# Substitutions in a minibinder against a NatK-like histidine kinase domain

The target is the sensor histidine kinase NatK-like C-terminal domain-containing protein of Faecalibacillus intestinalis.

Target sequence: MIDIQEALIYLKRIDDSSKNKDDFVNTGNTVISSILNYFIKNALSKGVSVDYSIKIPEEISIEPFDISRILINVLQNSIEAIEKCSNDKYLDIKMKYDKNILYIMVKNTYNSTITKIDGNLLTTKKDKRNHGIGIQSIKNSVDKYDGTMEYIYDDRYFKTYIMLYLK

Starting binder: MKKTYEQLSKKQKRQVKQFAIVAKWYLEEYLEALSSGESSEEEVENALQNLLIFLEIFKNFLEKIMN

Predicted structure:
Amino acid sequence: MIDIQEALIYLKRIDDSSKNKDDFVNTGNTVISSILNYFIKNALSKGVSVDYSIKIPEEISIEPFDISRILINVLQNSIEAIEKCSNDKYLDIKMKYDKNILYIMVKNTYNSTITKIDGNLLTTKKDKRNHGIGIQSIKNSVDKYDGTMEYIYDDRYFKTYIMLYLK
Amino acid sequence: MKKTYEQLSKKQKRQVKQFAIVAKWYLEEYLEALSSGESSEEEVENALQNLLIFLEIFKNFLEKIMN
Repeated sequence: MIDIQEALIYLKRIDDSSKNKDDFVNTGNTVISSILNYFIKNALSKGVSVDYSIKIPEEISIEPFDISRILINVLQNSIEAIEKCSNDKYLDIKMKYDKNILYIMVKNTYNSTITKIDGNLLTTKKDKRNHGIGIQSIKNSVDKYDGTMEYIYDDRYFKTYIMLYLK
Repeated sequence: MKKTYEQLSKKQKRQVKQFAIVAKWYLEEYLEALSSGESSEEEVENALQNLLIFLEIFKNFLEKIMN
């Protein structure tokens, strides 16, 4: 039925196509781009509809670990929330830099009927005592840059807004 | 043919060092969580998860520039 040689050629073409999908964002900031591309790929592989708009200069004065900690924790929490939805799976990632302020907005669908929302929003991990270290890590990095972190949600969407004052 | 580290450009070598420094910070956070008498099991698990995620990101970057 299937020619082994044709199957190998087909698998090679699929592999090459997957590699091309790994370059969704190219901001000139390699750490940020690599993190965003990892999570965009991860979301797409799970059937999530993904939008993104990243408008930042190549050089911004934020330590790579601080921005990594913010992005990984926010985006991982978003993916976990989306995974609890049965069919409405959406992720929107926006970053903008203007006048020494870095703006980050992450919007995701979530299951509002099973999600408990309190001071540690989207910490629906099995922690009945609200001991989410990811949220504290985000707050620590935001505070270092005199920034703010705000949550806005309705029955369908959960939005995280972060502002960092660089320099 | 894959490249070795020595064949990378000066800019690429700086990028690799930047990823390595971030990985070191994640490893240190995990080790602190392990050694702390105050850390919960969830805190240890979260620190490990973040380390492993970033290491995969770093690995993907290395594969991209060394291929």

All structures and effects on binding here are computed, so they are plausible estimates and not measurements.

## Trial 1: F19→Y/E29→F/E42→T

On the binder's first helix, F19 packs against target T30, V31 and S34, and E29 forms a salt bridge with target R69. Binder E42, on the second helix, has no steady contact. What do these substitutions do to binding?

Prediction: Decline. Y19 adds hydrogen bonds to target S34 and the T30 backbone, and T42 reaches target I133, but F29 only grazes R69 and binder Q15 stops packing on T30. The gains apparently fail to cover the losses, and the starting binder remains the working design.

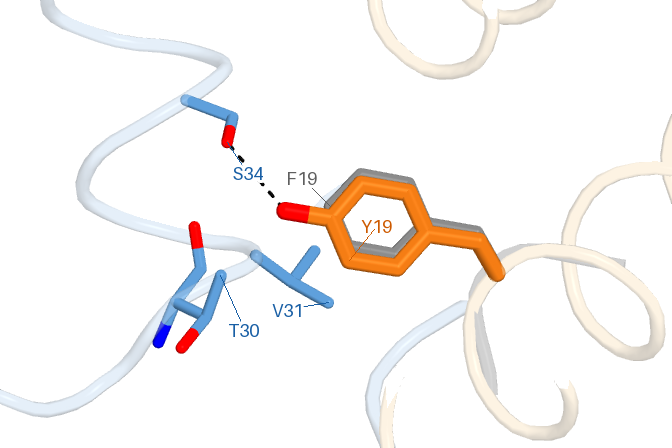
F19→Y beside target T30, V31 and S34, with the old side chain gray, the new one orange and target residues blue. Each close-up shows one of several predicted models, with close polar atoms joined by dashes; the text counts only contacts that most of the models share.

## Trial 2: Q18→E/N50→L

Binder Q18 rests on target V31 and P64, while N50, on the second helix, hydrogen-bonds to target N73. Does this pair leave binding intact?

Prediction: Yes, and it improves it. E18 keeps the same neighbours, and L50 packs against target N73 and I133, though binder Q49 leaves target Q76. Burying leucine beside isoleucine is a plausible benefit, but neither substitution is tested alone. Both enter the working design.

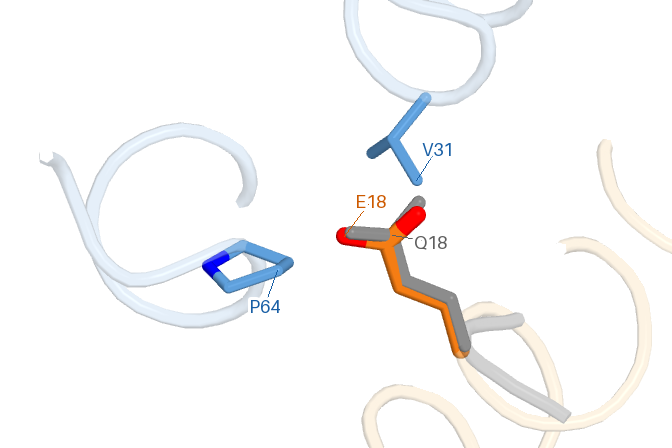
Q18→E beside target V31 and P64.

## Trial 3: V22→I/Y26→L

Binder V22 sits against target P64 and F65. Y26 packs on target F65, S68 and R69, hydrogen-bonding to S68 and the backbone of both S68 and R69. How is the bound state affected?

Prediction: It is destabilised. I22 trades F65 for target V31, and L26 retains only F65. Leucine lacks tyrosine's reach and hydroxyl, which may explain the loss. The pair is dropped.

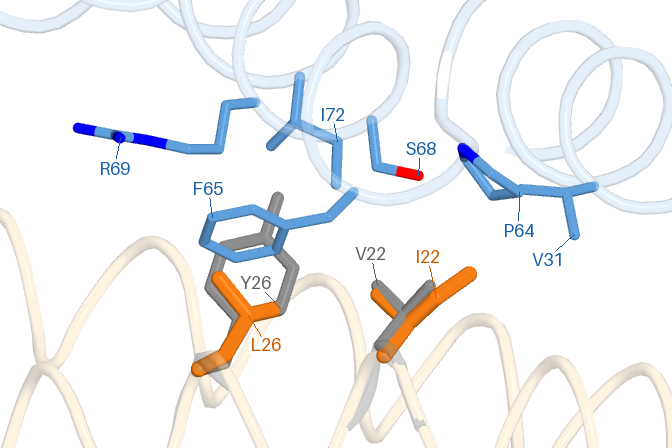
V22→I and Y26→L among target V31, P64, F65, S68, R69 and I72.

## Trial 4: E18→I/F19→H/L50→P

Binder E18 touches target V31 and P64, F19 covers target T30, V31 and S34, and L50 meets target N73 and I133. Is complex formation favoured or disfavoured?

Prediction: Strongly disfavoured. I18 and H19 preserve the packing, and H19 adds a hydrogen bond to S34, but P50 has no steady partner. Proline lacks the backbone NH that a helix relies on, making it the leading suspect. None is kept.

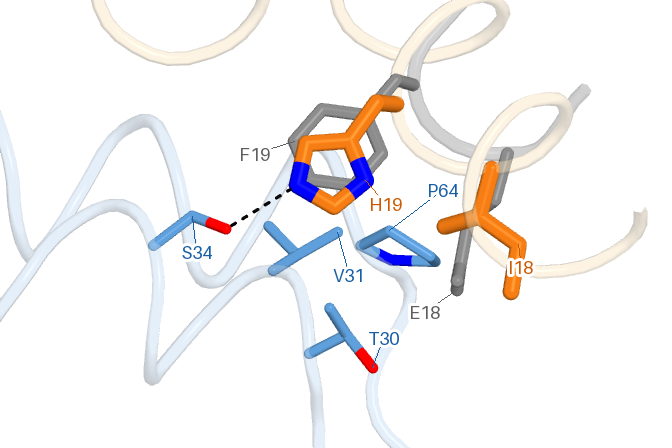
E18→I and F19→H beside target T30, V31, S34 and P64.

## Trial 5: E29→Y

Binder E29 leans on target F65 and pairs with the positive charge of target R69. What is the consequence for binding?

Prediction: None. Y29 only brushes target F65, R69 and S137, so the salt bridge seems dispensable, perhaps because water competes for these charges. The working design retains E29.

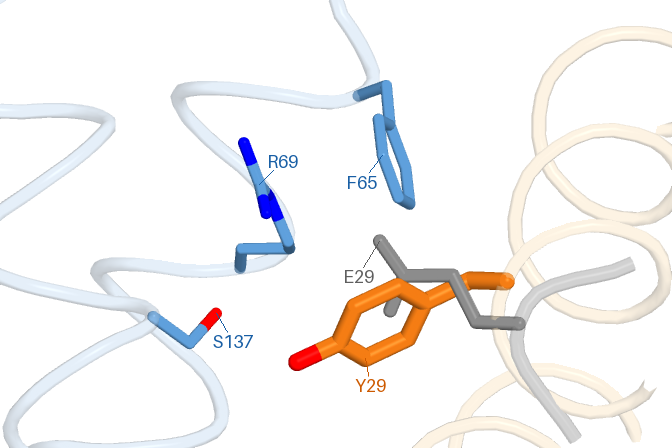
E29→Y near target F65, R69 and S137.

## Trial 6: Y26→A/E42→H/F61→R

Binder Y26 packs and hydrogen-bonds within the target's F65, S68 and R69 patch. E42 grazes target H131, and F61, late in the second helix, rests on target T30. Does binding survive intact?

Prediction: No, it is severely impaired. The binder cannot be placed reliably, so new contacts cannot be read. Losing both aromatic rings is a likely cause, and the variant is discarded.

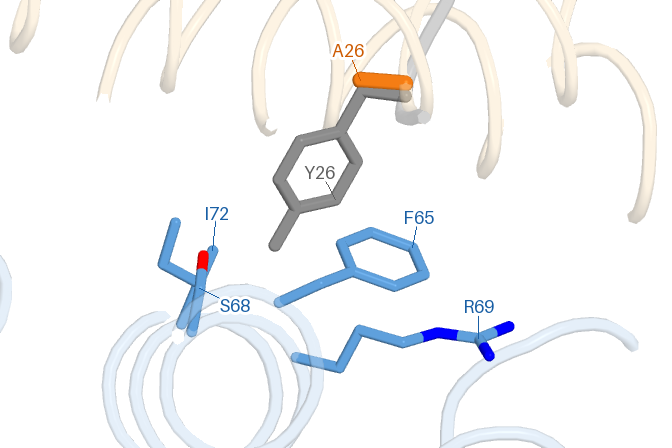
Y26→A, with the variant laid onto the earlier design's pose, near target F65, S68, R69 and I72.

## Trial 7: E18→R

Binder E18 lies against the nonpolar target residues V31 and P64. How would you characterise the impact of this charge reversal on the bound state?

Prediction: The bound state is destabilised. R18 touches the same residues, but hydrogen bonds vanish between binder Q15 and target T30, and between binder Y26 and the target S68 backbone. The long, positive side chain may unsettle its helix's fit. E18 stays.

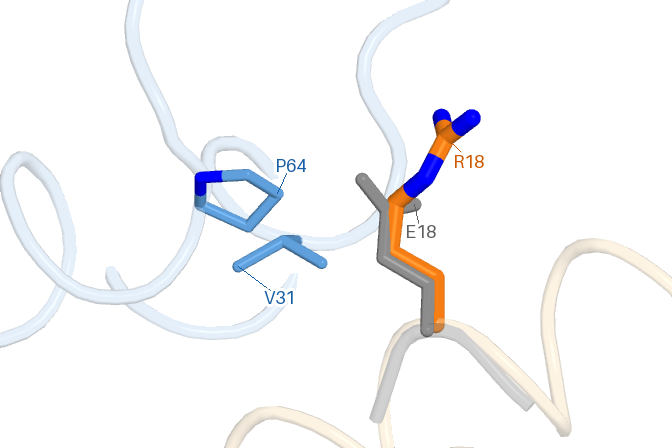
E18→R beside target V31 and P64.

## Trial 8: F19→L/V22→S

Binder F19 spans target T30, V31 and S34, and a helical turn away V22 meets target P64 and F65. Does this pair favour or disfavour the complex?

Prediction: It strongly disfavours it. L19 holds only V31, S22 only F65, and the binder shifts, pulling its Q15 off target T30. Smaller side chains, one of them polar, probably underfill this surface. Neither is adopted.

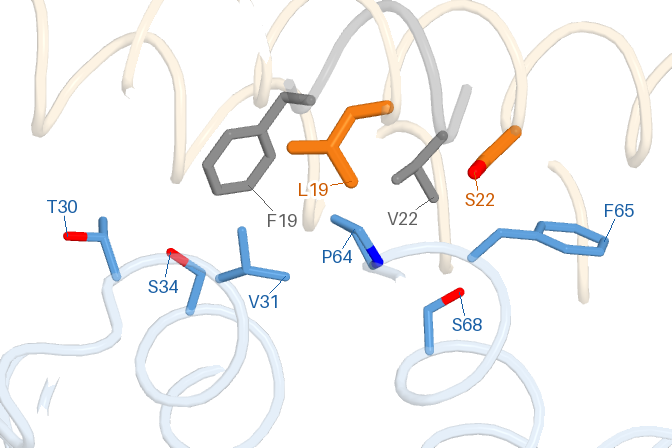
F19→L and V22→S among target T30, V31, S34, P64, F65 and S68.

## Trial 9: Y26→E/E43→S/F61→K

Binder Y26 lies on target F65, S68 and R69, E43 has no steady partner, and F61 packs on target T30. Which word describes the effect on binding?

Prediction: Decline, and a steep one. No trustworthy binding arrangement emerges. Although glutamate could in principle pair with R69, charged side chains seem poor replacements for these rings. Positions 26 and 61 again change together, so their shares are unresolved. The working design stands.

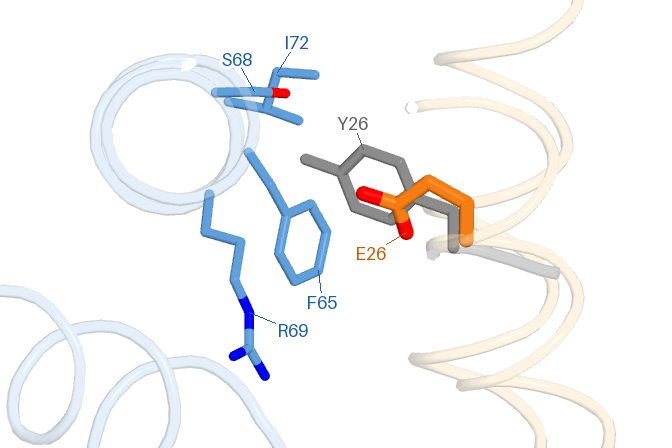
Y26→E, with the variant laid onto the earlier design's pose, near target F65, S68, R69 and I72.

## Trial 10: E43→R/K64→Q

Binder E43 makes no lasting contact, while K64, near the end of the second helix, forms a salt bridge with target loop residue D23. Is binding left intact?

Prediction: Yes, essentially untouched. R43 skims target I133, binder N46 loses its contact there, and Q64 hardly reaches D23. This salt bridge also appears to contribute little. Neither substitution is carried forward.

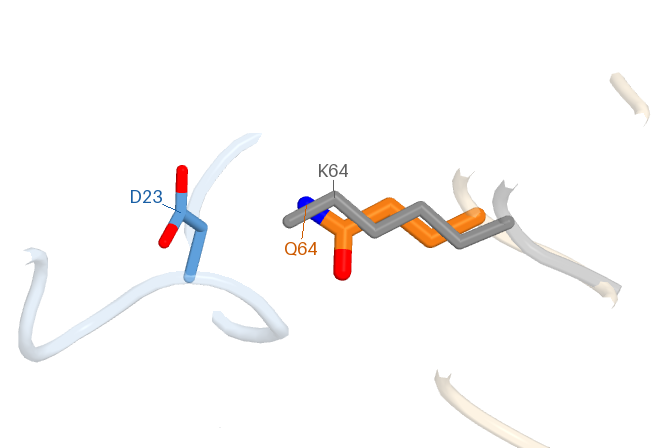
K64→Q near target D23.

## Trial 11: E29→Y/N46→F/F61→Y

Binder E29 contacts target F65 and R69, N46 packs on target I133, and F61 on target T30. What happens to the bound state?

Prediction: It is destabilised. Y29 has no steady contact and Y61 stays on T30. F46 spreads across target N73, I133, G134 and S137, while binder L50 loses N73. Since E29→Y alone is neutral, suspicion falls on crowding by F46 or on the hydroxyl of Y61. All are dropped.

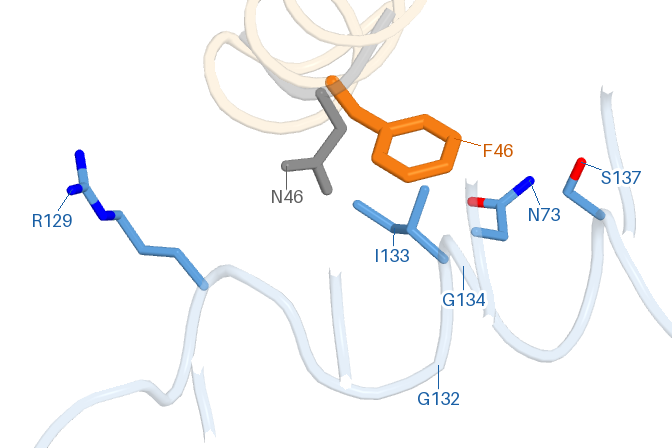
N46→F among target N73, R129, G132, I133, G134 and S137.

## Trial 12: Q15→R/K64→E

Binder Q15 packs against and hydrogen-bonds to target T30, and K64 pairs with target D23. Is complex formation favoured or disfavoured?

Prediction: Strongly disfavoured. R15 gains salt bridges to target E58 and E59 but gives up the hydrogen bond, E64 puts negative charge beside D23, and the binder moves. Repulsion, a tug from R15, or both could be responsible. The working design is unchanged.

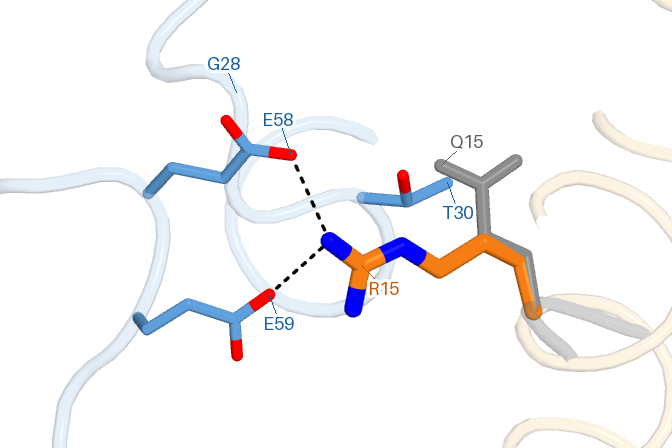
Q15→R, with the old binder laid onto the new pose, near target G28, T30, E58 and E59.

## Trial 13: N46→H

Binder N46, a turn before L50, touches target I133. How does binding respond?

Prediction: Improvement. H46 keeps I133 and hydrogen-bonds to target N73, the former partner of binder N50. A compact ring with polar nitrogens seems suited to this mixed surface, where phenylalanine offers only packing. H46 joins the working design.

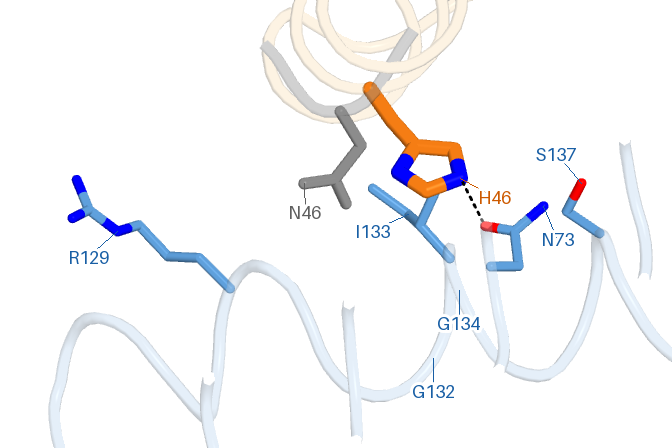
N46→H among target N73, R129, G132, I133, G134 and S137.

## Trial 14: F19→Y/K64→P

Binder F19 rests on target T30, V31 and S34, and K64 bridges to target D23. Do these substitutions leave binding intact?

Prediction: No, they impair it. Y19 again hydrogen-bonds to S34 and the T30 backbone, while P64 on the binder loses D23. As glutamine is tolerated at 64, the cost may lie in proline disturbing the helix, or in burying tyrosine's hydroxyl. Neither is kept.

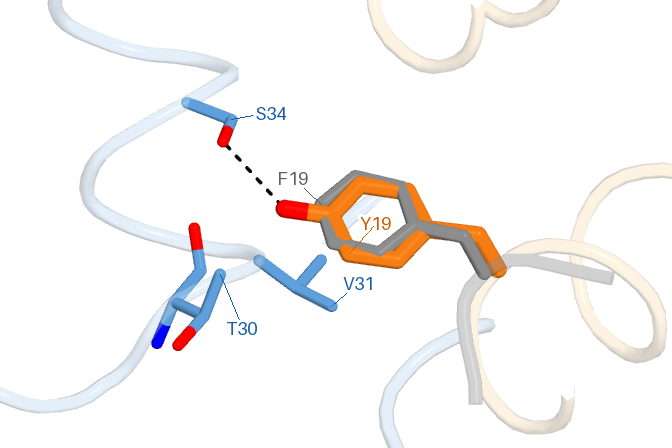
F19→Y beside target T30, V31 and S34.

## Trial 15: Q15→E/F54→G

Binder Q15 hydrogen-bonds to and packs on target T30, and F54, midway along the second helix, lies against target I72. How does the bound state fare?

Prediction: It is greatly destabilised. E15 preserves the T30 contacts, but G54 loses I72, and binder Y26 loses its hydrogen bonds to target S68. Glycine probably leaves a cavity and loosens the helix. The pair is discarded.

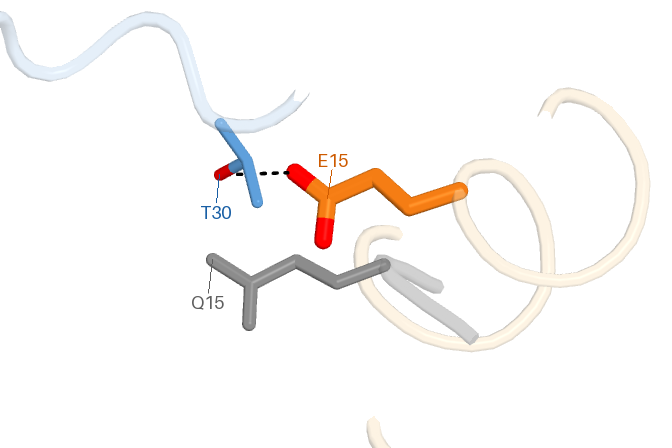
Q15→E beside target T30.

## Trial 16: E18→I/I21→K/W25→L

Along the binder's first helix, E18 meets target V31 and P64, I21 has no steady contact, and W25 packs on target F65. Is the complex favoured or disfavoured?

Prediction: Favoured. I18 packs on P64, L25 keeps F65, and K21 remains free of the target. Binder K11 regains a salt bridge to target E58, while binder Y26 loses its bond to the target S68 backbone. Isoleucine may suit the nonpolar P64, but the contacts do not settle the cause. All three enter the working design.

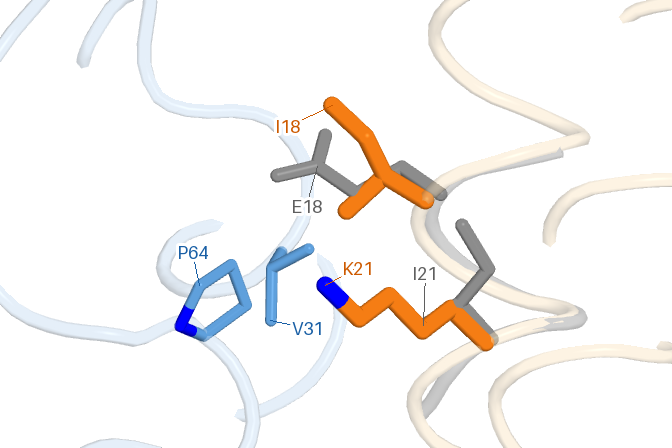
E18→I and I21→K near target V31 and P64.

## Trial 17: F19→M/I57→H

Binder F19 covers target T30, V31 and S34, and I57, on the second helix, nestles among target S34, I35, Y38 and I72. What word sums up the effect on binding?

Prediction: Decline, and a large one. The binder finds no dependable position. Polar histidine likely fits badly in this mostly hydrophobic site, and flexible methionine may not replace the neighbouring ring. Both are dropped.

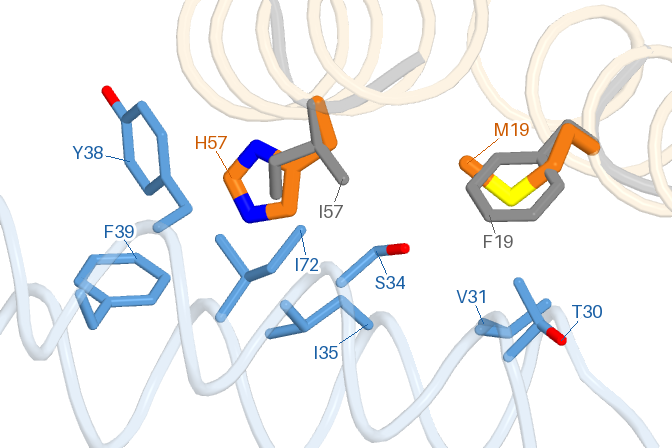
F19→M and I57→H, with the variant laid onto the earlier design's pose, near target T30, V31, S34, I35, Y38, F39 and I72.

## Trial 18: Y26→T/H46→A/I53→S

Binder Y26 engages target F65, S68 and R69, H46 joins target N73 and I133, and I53 packs among target Y38, F39, I72 and Q76. Does binding stay intact?

Prediction: No, it is badly impaired. T26 keeps only F65, A46 only I133, and S53 merely brushes I72 and Q76. Each smaller side chain surrenders packing or hydrogen bonds, so the damage may be shared. None is adopted.

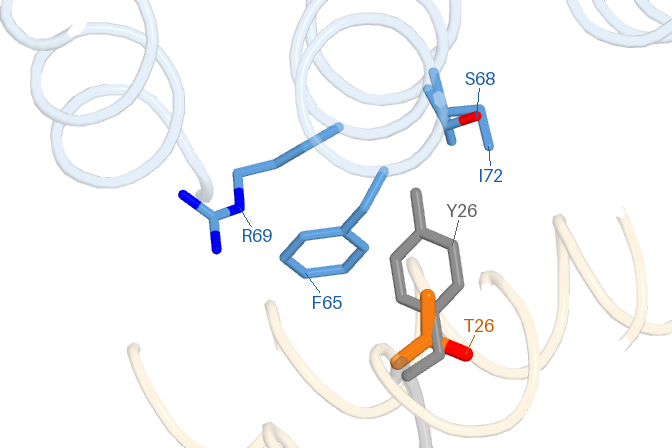
Y26→T near target F65, S68, R69 and I72.

## Trial 19: Q15→N/I18→M/E42→A

Binder Q15 hydrogen-bonds to target T30, I18 rests on target P64, and E42 now forms a salt bridge with target R129. What is the impact on the bound state?

Prediction: It is essentially unaltered. N15 keeps the hydrogen bond, M18 touches both P64 and target V31, and A42 only grazes target R129 and I133. The first two preserve their roles, and the salt bridge seems expendable. The working design stays as it is.

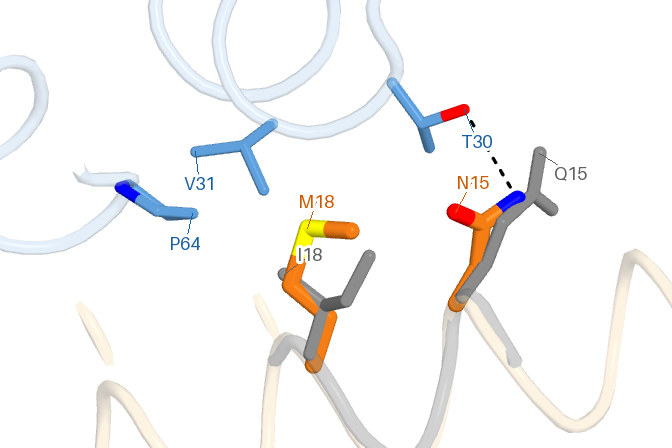
Q15→N and I18→M beside target T30, V31 and P64.

## What the target wants

The best design comes from trial 16. It differs from the start by Q18→I/I21→K/W25→L/N46→H/N50→L and is predicted to bind far better, with a confidently modelled interface.

Final binder: MKKTYEQLSKKQKRQVKIFAKVAKLYLEEYLEALSSGESSEEEVEHALQLLLIFLEIFKNFLEKIMN

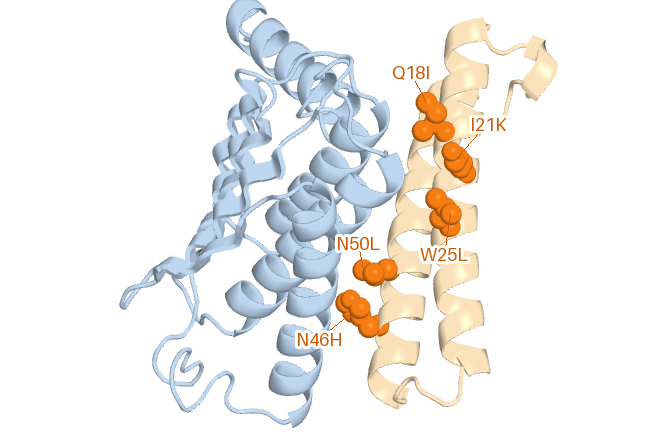
The final complex, with the target pale blue, the binder pale orange and side chains that differ from the start as orange spheres.

The predictions favour a hydrophobic centre supplied by both binder helices. On the first, F19 covers target T30, V31 and S34, and V22 meets target P64 and F65. Y26 provides a ring and hydroxyl for target F65, S68 and R69. On the second, I53, F54 and I57 fill the surface around target I35, Y38, F39 and I72, with F61 on target T30. Every variant altering these positions fares worse, though always with several substitutions at once.

Around that centre, the predictions favour histidine at binder position 46, bonding to target N73, the only gain traced to a single substitution. They also support leucine at 50 and 25, isoleucine or methionine at 18, and an amide at 15 for target T30. Salt bridges from binder positions 29, 42 and 64 appear optional.

They argue against shrinking or charging the central side chains, proline or glycine within the helices, arginine at binder position 18, and probably negative charge beside target D23.